# Redesigning a minibinder against a Sesamum zinc finger protein

The target is a CCHC-type zinc finger protein from Sesamum, or possibly one domain of it.

Target sequence: MNQVQEFQMILHDLHAEGMKLSESFQVAAMIEKLPPLWKDFKNYLKHKRKEMGLEDLIVRLRIETIACLR

Starting binder sequence: PTKKEKKVFKEQLKANKKDIEAHAKKDPKKALKALDKYIKTILKLMILGAARAKKEGLTQKQAEKMIGKMFAKQMKEINKEAEKVMKKLAAQ

Co-folded model of the target and the binder:
Amino acid sequence: MNQVQEFQMILHDLHAEGMKLSESFQVAAMIEKLPPLWKDFKNYLKHKRKEMGLEDLIVRLRIETIACLR
Amino acid sequence: PTKKEKKVFKEQLKANKKDIEAHAKKDPKKALKALDKYIKTILKLMILGAARAKKEGLTQKQAEKMIGKMFAKQMKEINKEAEKVMKKLAAQ
Repeated sequence: MNQVQEFQMILHDLHAEGMKLSESFQVAAMIEKLPPLWKDFKNYLKHKRKEMGLEDLIVRLRIETIACLR
Repeated sequence: PTKKEKKVFKEQLKANKKDIEAHAKKDPKKALKALDKYIKTILKLMILGAARAKKEGLTQKQAEKMIGKMFAKQMKEINKEAEKVMKKLAAQ
């Protein structure tokens, strides 16, 4: 099972809890708690539109981490 | 979440943060692995908070406020410990 599929399963579990949390809250919480070494990336995400879904954010974070480390 | 569950999640977040910082400069593969652990920890905390909010009969807004406070508290404590470790390393 690859990492993206594992995150999709966890997100499915979150949605199945029956307590709905807004996607904007979920995205903001994920961005705000990023460690200091991702500070430049955190600032980049804050300057982009906040219409990104949580799954899209997770994929983007992983892609940007790989790209920044080349 | 119980007191024990909160403590376990707090320790997981602290470890994840240290792993990300230590590996980002030295090993890109380890930095990605640490990021994945960070993401997983945040998601599991949301699941636990949502389950507690449902058990307590909270509205969506009340649940988000409660979970946000849990996140803020955990990150303040983790940042304090990271700063202490960095000062100790710099003094060597």

None of these binders has been made or tested; all structures and outcomes are computed.

## Trial 1: K40M and A50W

With K40M and A50W applied, binding is expected to be reduced. In the starting binder, Lys40 forms a salt bridge with target Glu6 and touches Ile10, while Ala50 sits against target Glu17 and Met19. Methionine gives up the charge, and tryptophan may be too bulky for alanine's place. The variant has no reliable pose, so neither explanation can be checked.

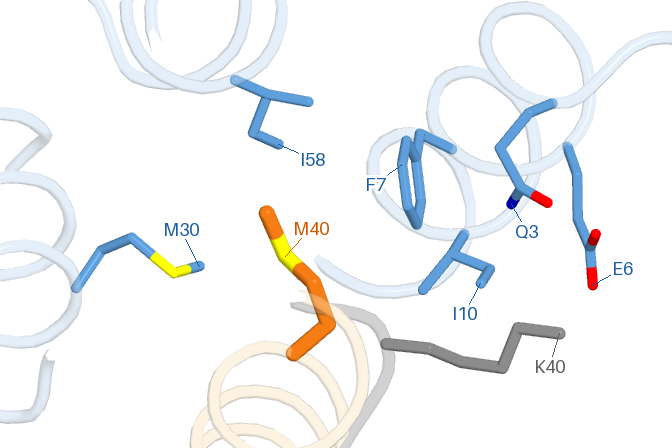
K40M near target Glu6 and Ile10, overlaid on the earlier pose, with the old side chain gray, the new one orange and target residues blue. The close-ups each come from a single predicted structure, whose polar contacts are dashed; the text counts only contacts that most of the models share.

## Trial 2: L32R and K54V

As modelled, L32R with K54V probably makes a worse binder. Binder Leu32 lies against target Arg62, Thr65 and Ile66, and binder Lys54 reaches target Gly18. An arginine beside Arg62 could be repelled, and valine may be too short to reach Gly18, but the variant's placement is too uncertain to tell.

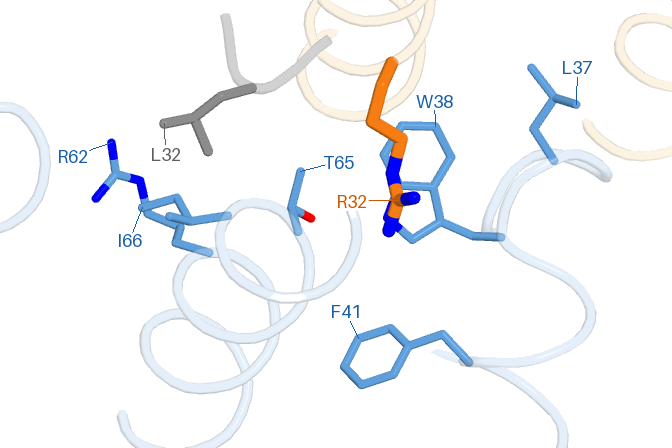
L32R near target Arg62, Thr65 and Ile66, overlaid on the earlier pose.

## Trial 3: A50Y and F71L

The A50Y and F71L variant's predicted affinity is lower than that of the running best, still the starting design. No dependable pose emerges. A second large ring at binder position 50 suggests crowding near target Glu17 and Met19, although shrinking binder Phe71, which rests against target Lys33, could also be responsible.

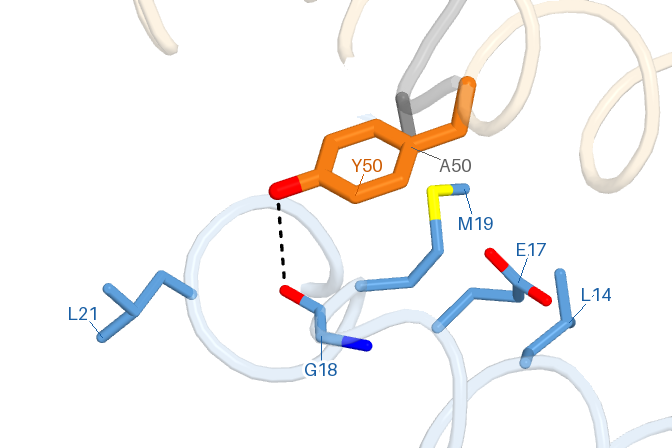
A50Y beside target Glu17, Gly18 and Met19.

## Trial 4: M46L and M75Q

M46L with M75Q is predicted to enhance affinity. On the binder's second helix, Leu46 keeps methionine's contacts with target Leu14 and Gln26. On the third, Gln75 stays against target Lys33. Binder Tyr38 loses touch with target Pro35, so the contacts do not explain the gain. Leucine's lower flexibility or glutamine's polarity beside a lysine might help. Both substitutions are carried forward.

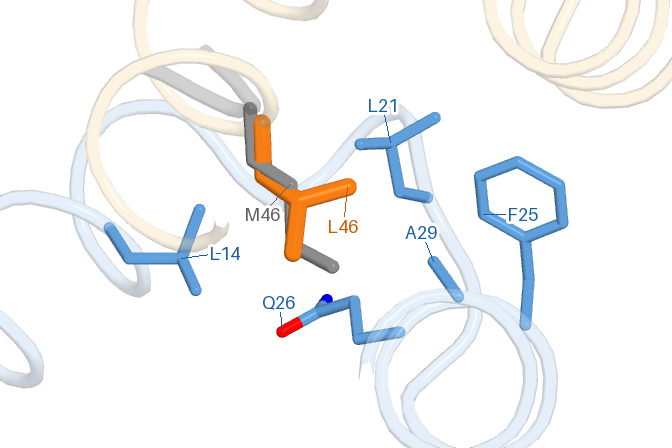
M46L near target Leu14 and Gln26.

## Trial 5: E21T and F71W

The E21T and F71W variant's predicted affinity falls sharply. Binder Glu21, on the first helix, only grazes target Pro35 and Pro36. Binder Phe71 lies against target Ala29 and Lys33, with a backbone hydrogen bond to the latter. Tryptophan may fit poorly there, but with no trustworthy pose the loss cannot be assigned to either substitution.

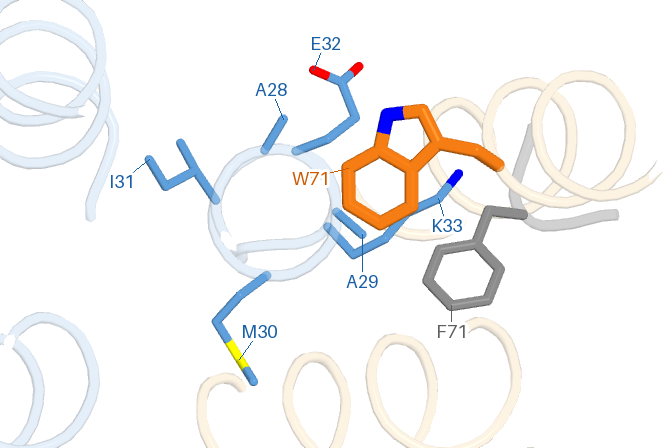
F71W near target Ala29 and Lys33, overlaid on the earlier pose.

## Trial 6: I47V and E64G

With I47V and E64G applied, binding is expected to be much reduced, and the pose becomes uncertain. Binder Ile47 touches target Asp13, Leu14 and Glu17, and valine trims it by a carbon. Binder Glu64 hydrogen-bonds to the side chain and backbone of target Ser22 and leans on Phe25. Glycine removes that whole side chain and tends to loosen helices, making it the likelier cause.

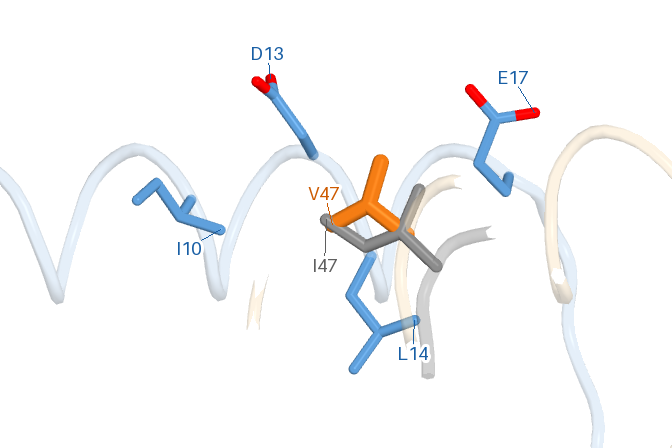
I47V beside target Asp13, Leu14 and Glu17.

## Trial 7: D19L and I47V

As modelled, D19L with I47V probably makes a far better binder. Binder Asp19 has no lasting target contact, whereas Leu19 meets the nonpolar ring of target Pro35. More of the first helix engages: binder Gln12 hydrogen-bonds to target Lys33, and binder Ile20 and His23 reach target Leu37.

Binder Val47 keeps only target Leu14, and binder Tyr38 loses its contacts with target Met30 and its hydrogen bond to the Leu34 backbone. The first helix plausibly supplies the gain, though neither substitution is tried alone. Both join the running best.

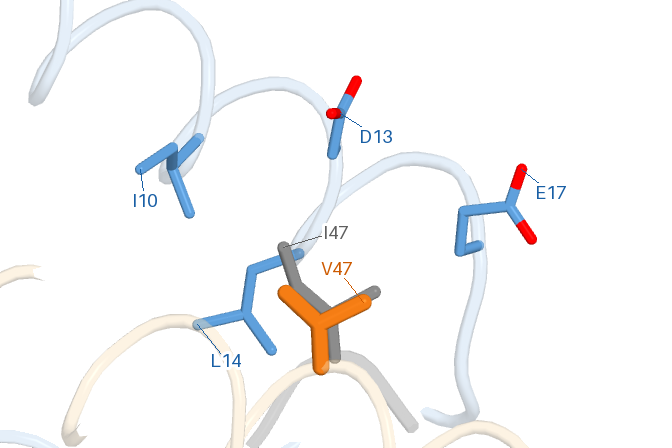
I47V near target Ile10, Asp13, Leu14 and Glu17.

## Trial 8: K37Q and Q74G

The K37Q and Q74G variant's computed affinity is about the same as that of the running best. Binder position 37 makes no consistent target contact either way. Gly74 gives up glutamine's hydrogen bond to target Lys33, while binder Gln75 gains one to the backbone of target Leu34, perhaps compensating. Neither substitution is kept.

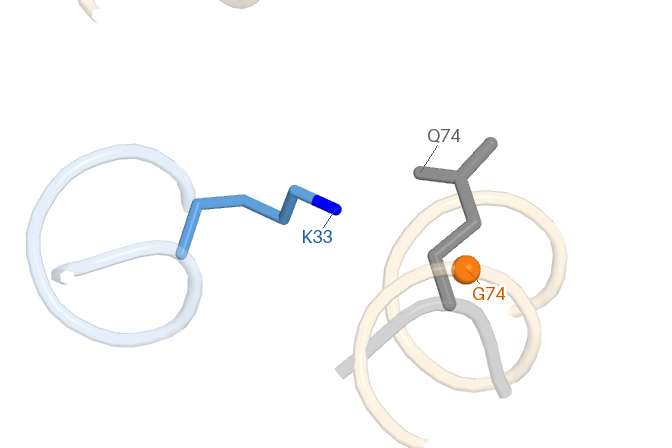
Q74G beside target Lys33.

## Trial 9: I39L and K40I

I39L with K40I is predicted to roughly preserve affinity. Binder Leu39 keeps target Phe7 and Leu61 but loses Ile58. Binder Ile40 trades the salt bridge to target Glu6 for nonpolar contact spanning Glu6, Phe7 and Ile10. Farther along, binder Ala50 loses a backbone hydrogen bond with target Met19. Gains and losses may cancel, and the running best stays.

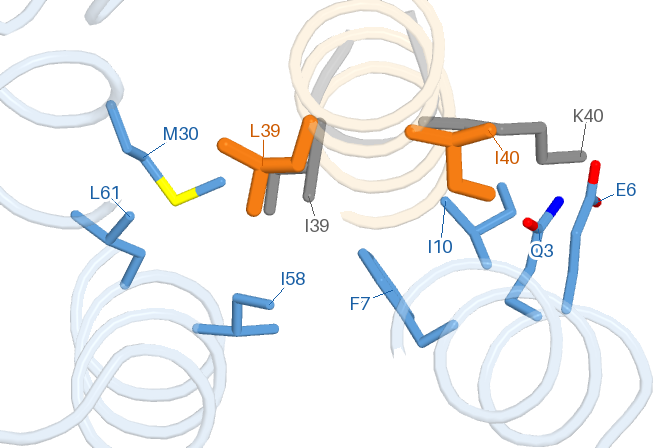
I39L and K40I near target Glu6, Phe7, Ile10, Ile58 and Leu61.

## Trial 10: D36P and E64L

The D36P and E64L variant's computed affinity decreases. Binder Asp36 touches target Gln3 and Phe7 and forms a salt bridge with Arg62; proline retains only Gln3 and may strain the helix. Binder Leu64 still meets target Phe25 but cannot hydrogen-bond to Ser22. Either lost polar anchor could account for the decline.

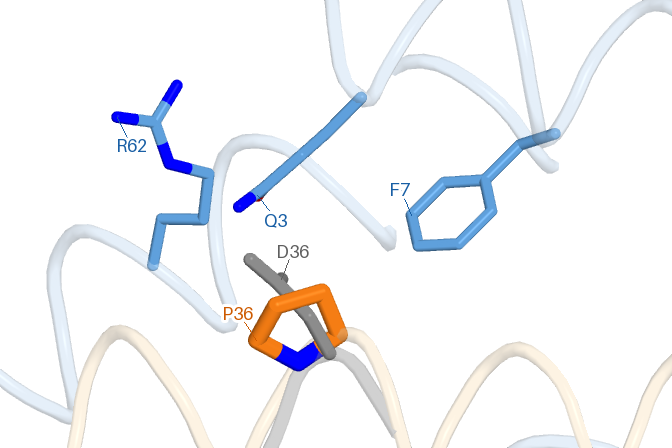
D36P near target Gln3, Phe7 and Arg62.

## Trial 11: L19Y and V47I

With L19Y and V47I applied, binding is expected to be roughly maintained. Binder Tyr19 extends beyond target Pro35 to Leu37, Trp38 and Thr65, hydrogen-bonding to the last two, and binder Ile47 regains target Asp13. However, binder Leu32 and Leu35 both lose target Thr65, and Leu35 also loses Trp38. Tyrosine appears to take over its neighbors' contacts, with little net benefit. The pair is not kept.

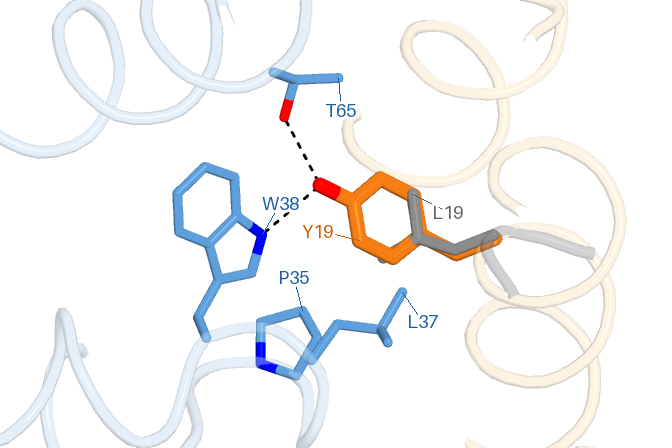
L19Y among target Pro35, Leu37, Trp38 and Thr65.

## Trial 12: L35M and K40I

As modelled, L35M with K40I probably makes a better binder. Binder Met35 keeps target Leu61 and Thr65 and exchanges Trp38 and Arg62 for Pro35, while binder Leu19 picks up Trp38. Binder Ile40 again replaces its salt bridge with contact across target Glu6, Phe7 and Ile10.

Because K40I also appears in the neutral pair of trial 9, flexible methionine may be the helpful change, unless I39L masks a benefit there. Both substitutions are carried forward.

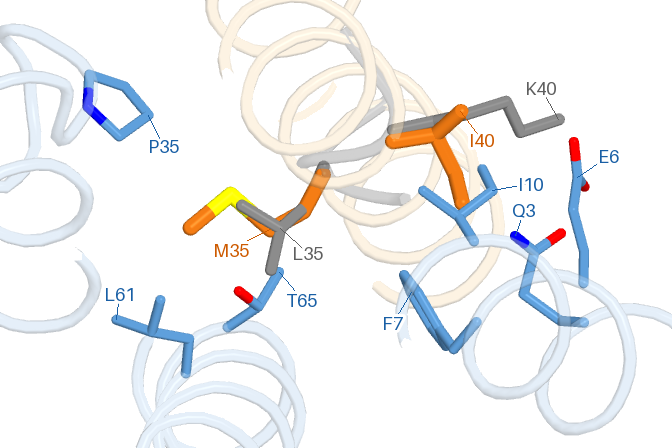
L35M and K40I near target Glu6, Phe7, Ile10, Pro35, Leu61 and Thr65.

## Trial 13: Q12E and M35N

The Q12E and M35N variant's predicted affinity is lower than that of the running best. Binder Glu12 turns a hydrogen bond with target Lys33 into a salt bridge. Binder Asn35 hydrogen-bonds to target Thr65 but gives up Pro35 and Leu61. Polar groups must shed water to pair, so these bonds may not repay the lost hydrophobic contact.

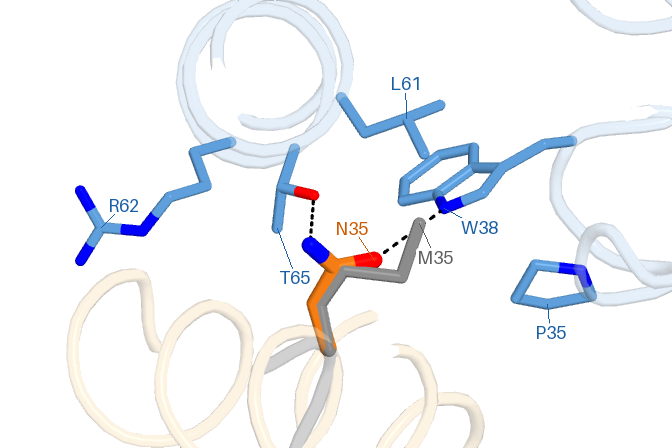
M35N near target Pro35, Leu61 and Thr65.

## Trial 14: L43Y and L46N

L43Y with L46N is predicted to reduce affinity. Binder Leu43 nestles among target Ile10, Leu11, Met30 and Ile58. Tyrosine loses Ile10 and reaches Phe7 and Leu54, while binder Ile39 loses target Ile58 and Leu61, suggesting crowding. Binder Asn46 shifts from target Leu14 to Leu21, putting an amide in greasy surroundings. Either change could be costly.

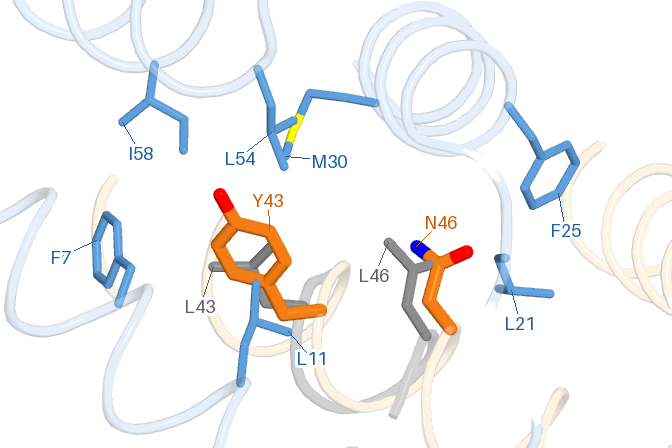
L43Y and L46N among target Phe7, Leu11, Leu21, Met30, Leu54 and Ile58.

## Trial 15: Q60I and I78F

The Q60I and I78F variant's modelled affinity decreases. Binder Ile60 contacts target Met19 where glutamine meets Lys20. Binder Phe78 adds target Pro35 to the existing Pro36 contact, while binder Met35 loses Pro35 and Leu61 and gains Trp38. The larger ring may disturb the arrangement around this proline loop, though the pair's effects cannot be separated.

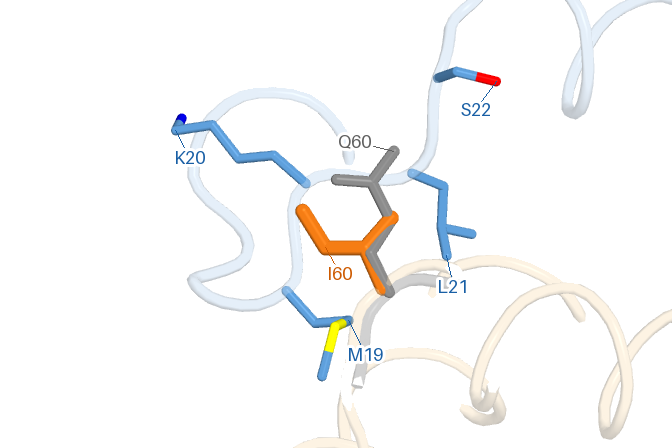
Q60I beside target Met19 and Lys20.

## Trial 16: M35F and Q75M

With M35F and Q75M applied, binding is expected to be reduced. Binder Phe35 retains methionine's partners and adds target Trp38 and Arg62, but binder Ile39 loses target Leu61. Binder Met75 still touches target Lys33 but cannot form glutamine's hydrogen bonds to it and to the Leu34 backbone. The ring's wider reach apparently fails to offset these losses.

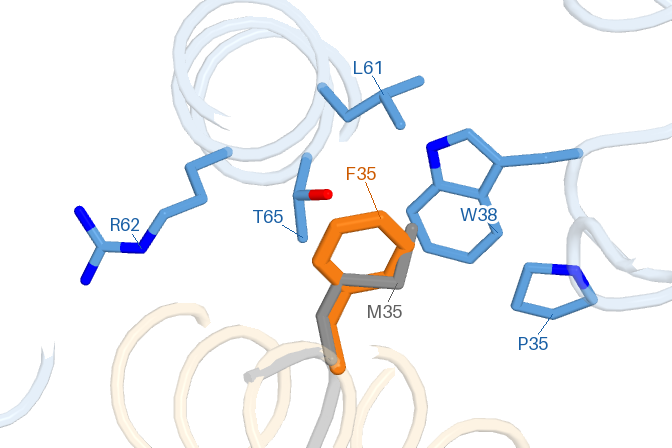
M35F among target Pro35, Trp38, Leu61, Arg62 and Thr65.

## Trial 17: L19Q and F71L

As modelled, L19Q with F71L probably makes a far worse binder. Binder Gln19 loses leucine's hold on target Pro35 and Trp38, and binder Leu71 keeps target Lys33 but not Ala29. The contacts that binder Gln12, Ile20 and His23 gain in trial 7 also disappear. This reversal suggests that a hydrophobic residue at position 19 secures the first helix, although F71L may share the blame.

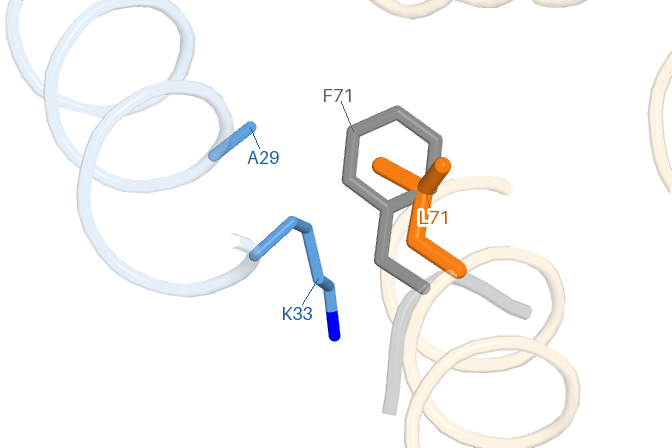
F71L near target Ala29 and Lys33.

## Trial 18: D36A and F71A

The D36A and F71A variant's computed affinity is lower than that of the running best. Binder Ala36 retains target Gln3 but loses Phe7 and the Arg62 salt bridge. Binder Ala71 no longer reaches target Ala29. Alanine suits helices, so missing contacts are a likelier explanation than backbone strain.

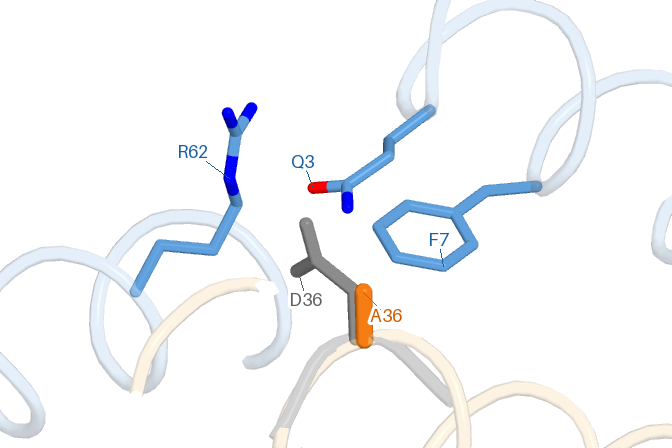
D36A near target Gln3, Phe7 and Arg62.

## Trial 19: F71W and I78G

F71W with I78G is predicted to reduce affinity. Binder Trp71 touches the same target residues as phenylalanine, Ala29 and Lys33, so its bulk finds no new partner. Binder Gly78 abandons target Pro36, and binder Gln75 loses its hydrogen bond to the target Leu34 backbone. The third helix plausibly holds this loop less firmly, and the running best stays.

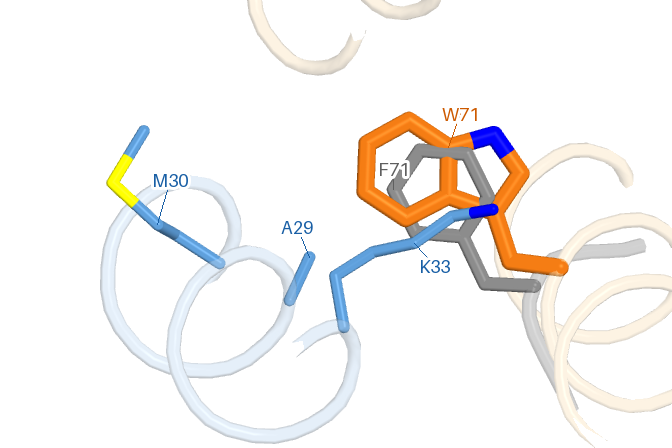
F71W near target Ala29, Met30 and Lys33.

## What this target wants from a binder

The best design overall comes from trial 12. It carries D19L, L35M, K40I, M46L, I47V and M75Q, and is predicted to bind far better than the starting design, with a confidently modelled interface.

Final binder sequence: PTKKEKKVFKEQLKANKKLIEAHAKKDPKKALKAMDKYIITILKLLVLGAARAKKEGLTQKQAEKMIGKMFAKQQKEINKEAEKVMKKLAAQ

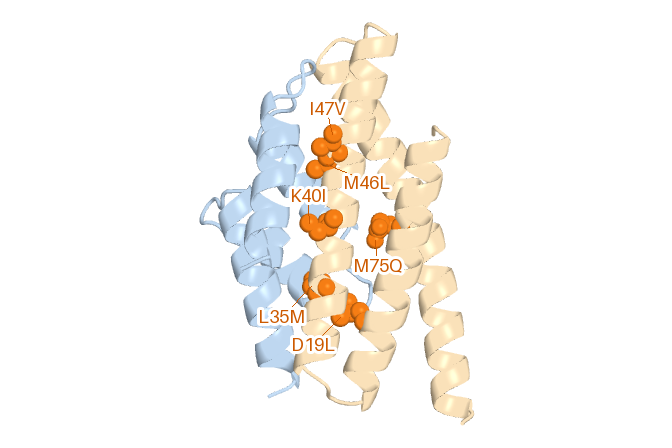
The final complex, with the target pale blue, the binder pale orange and side chains that differ from the start shown as orange spheres.

Since every trial pairs substitutions, preferences at single positions remain inferences. The predictions favor medium-sized hydrophobic side chains along the binder's second helix. Ile39, Ile40, Leu43 and Leu46 cover target Phe7, Ile10, Leu11, Leu14, Met30 and Ile58, with valine or isoleucine acceptable at 47. Around target Pro35 and Trp38, they favor leucine or tyrosine at binder position 19 and methionine at 35. On the third helix, they favor keeping Phe71 against target Ala29 and Lys33, and Ile78 against Pro36.

The favored polar residues have specific partners: binder Asp36 with target Arg62, binder Glu64 with target Ser22, and binder Gln75 with target Lys33 and the Leu34 backbone. The salt bridge at binder position 40 and the hydrogen bond at 74 appear dispensable.

The predictions discourage removing the anchors at binder positions 36, 64 and 75, placing small polar side chains at 19, 35 or 46, and introducing aromatic rings at 35, 43, 50 or 78. A larger side chain often touches more of the target while its neighbors touch less, so judge each substitution by the whole interface.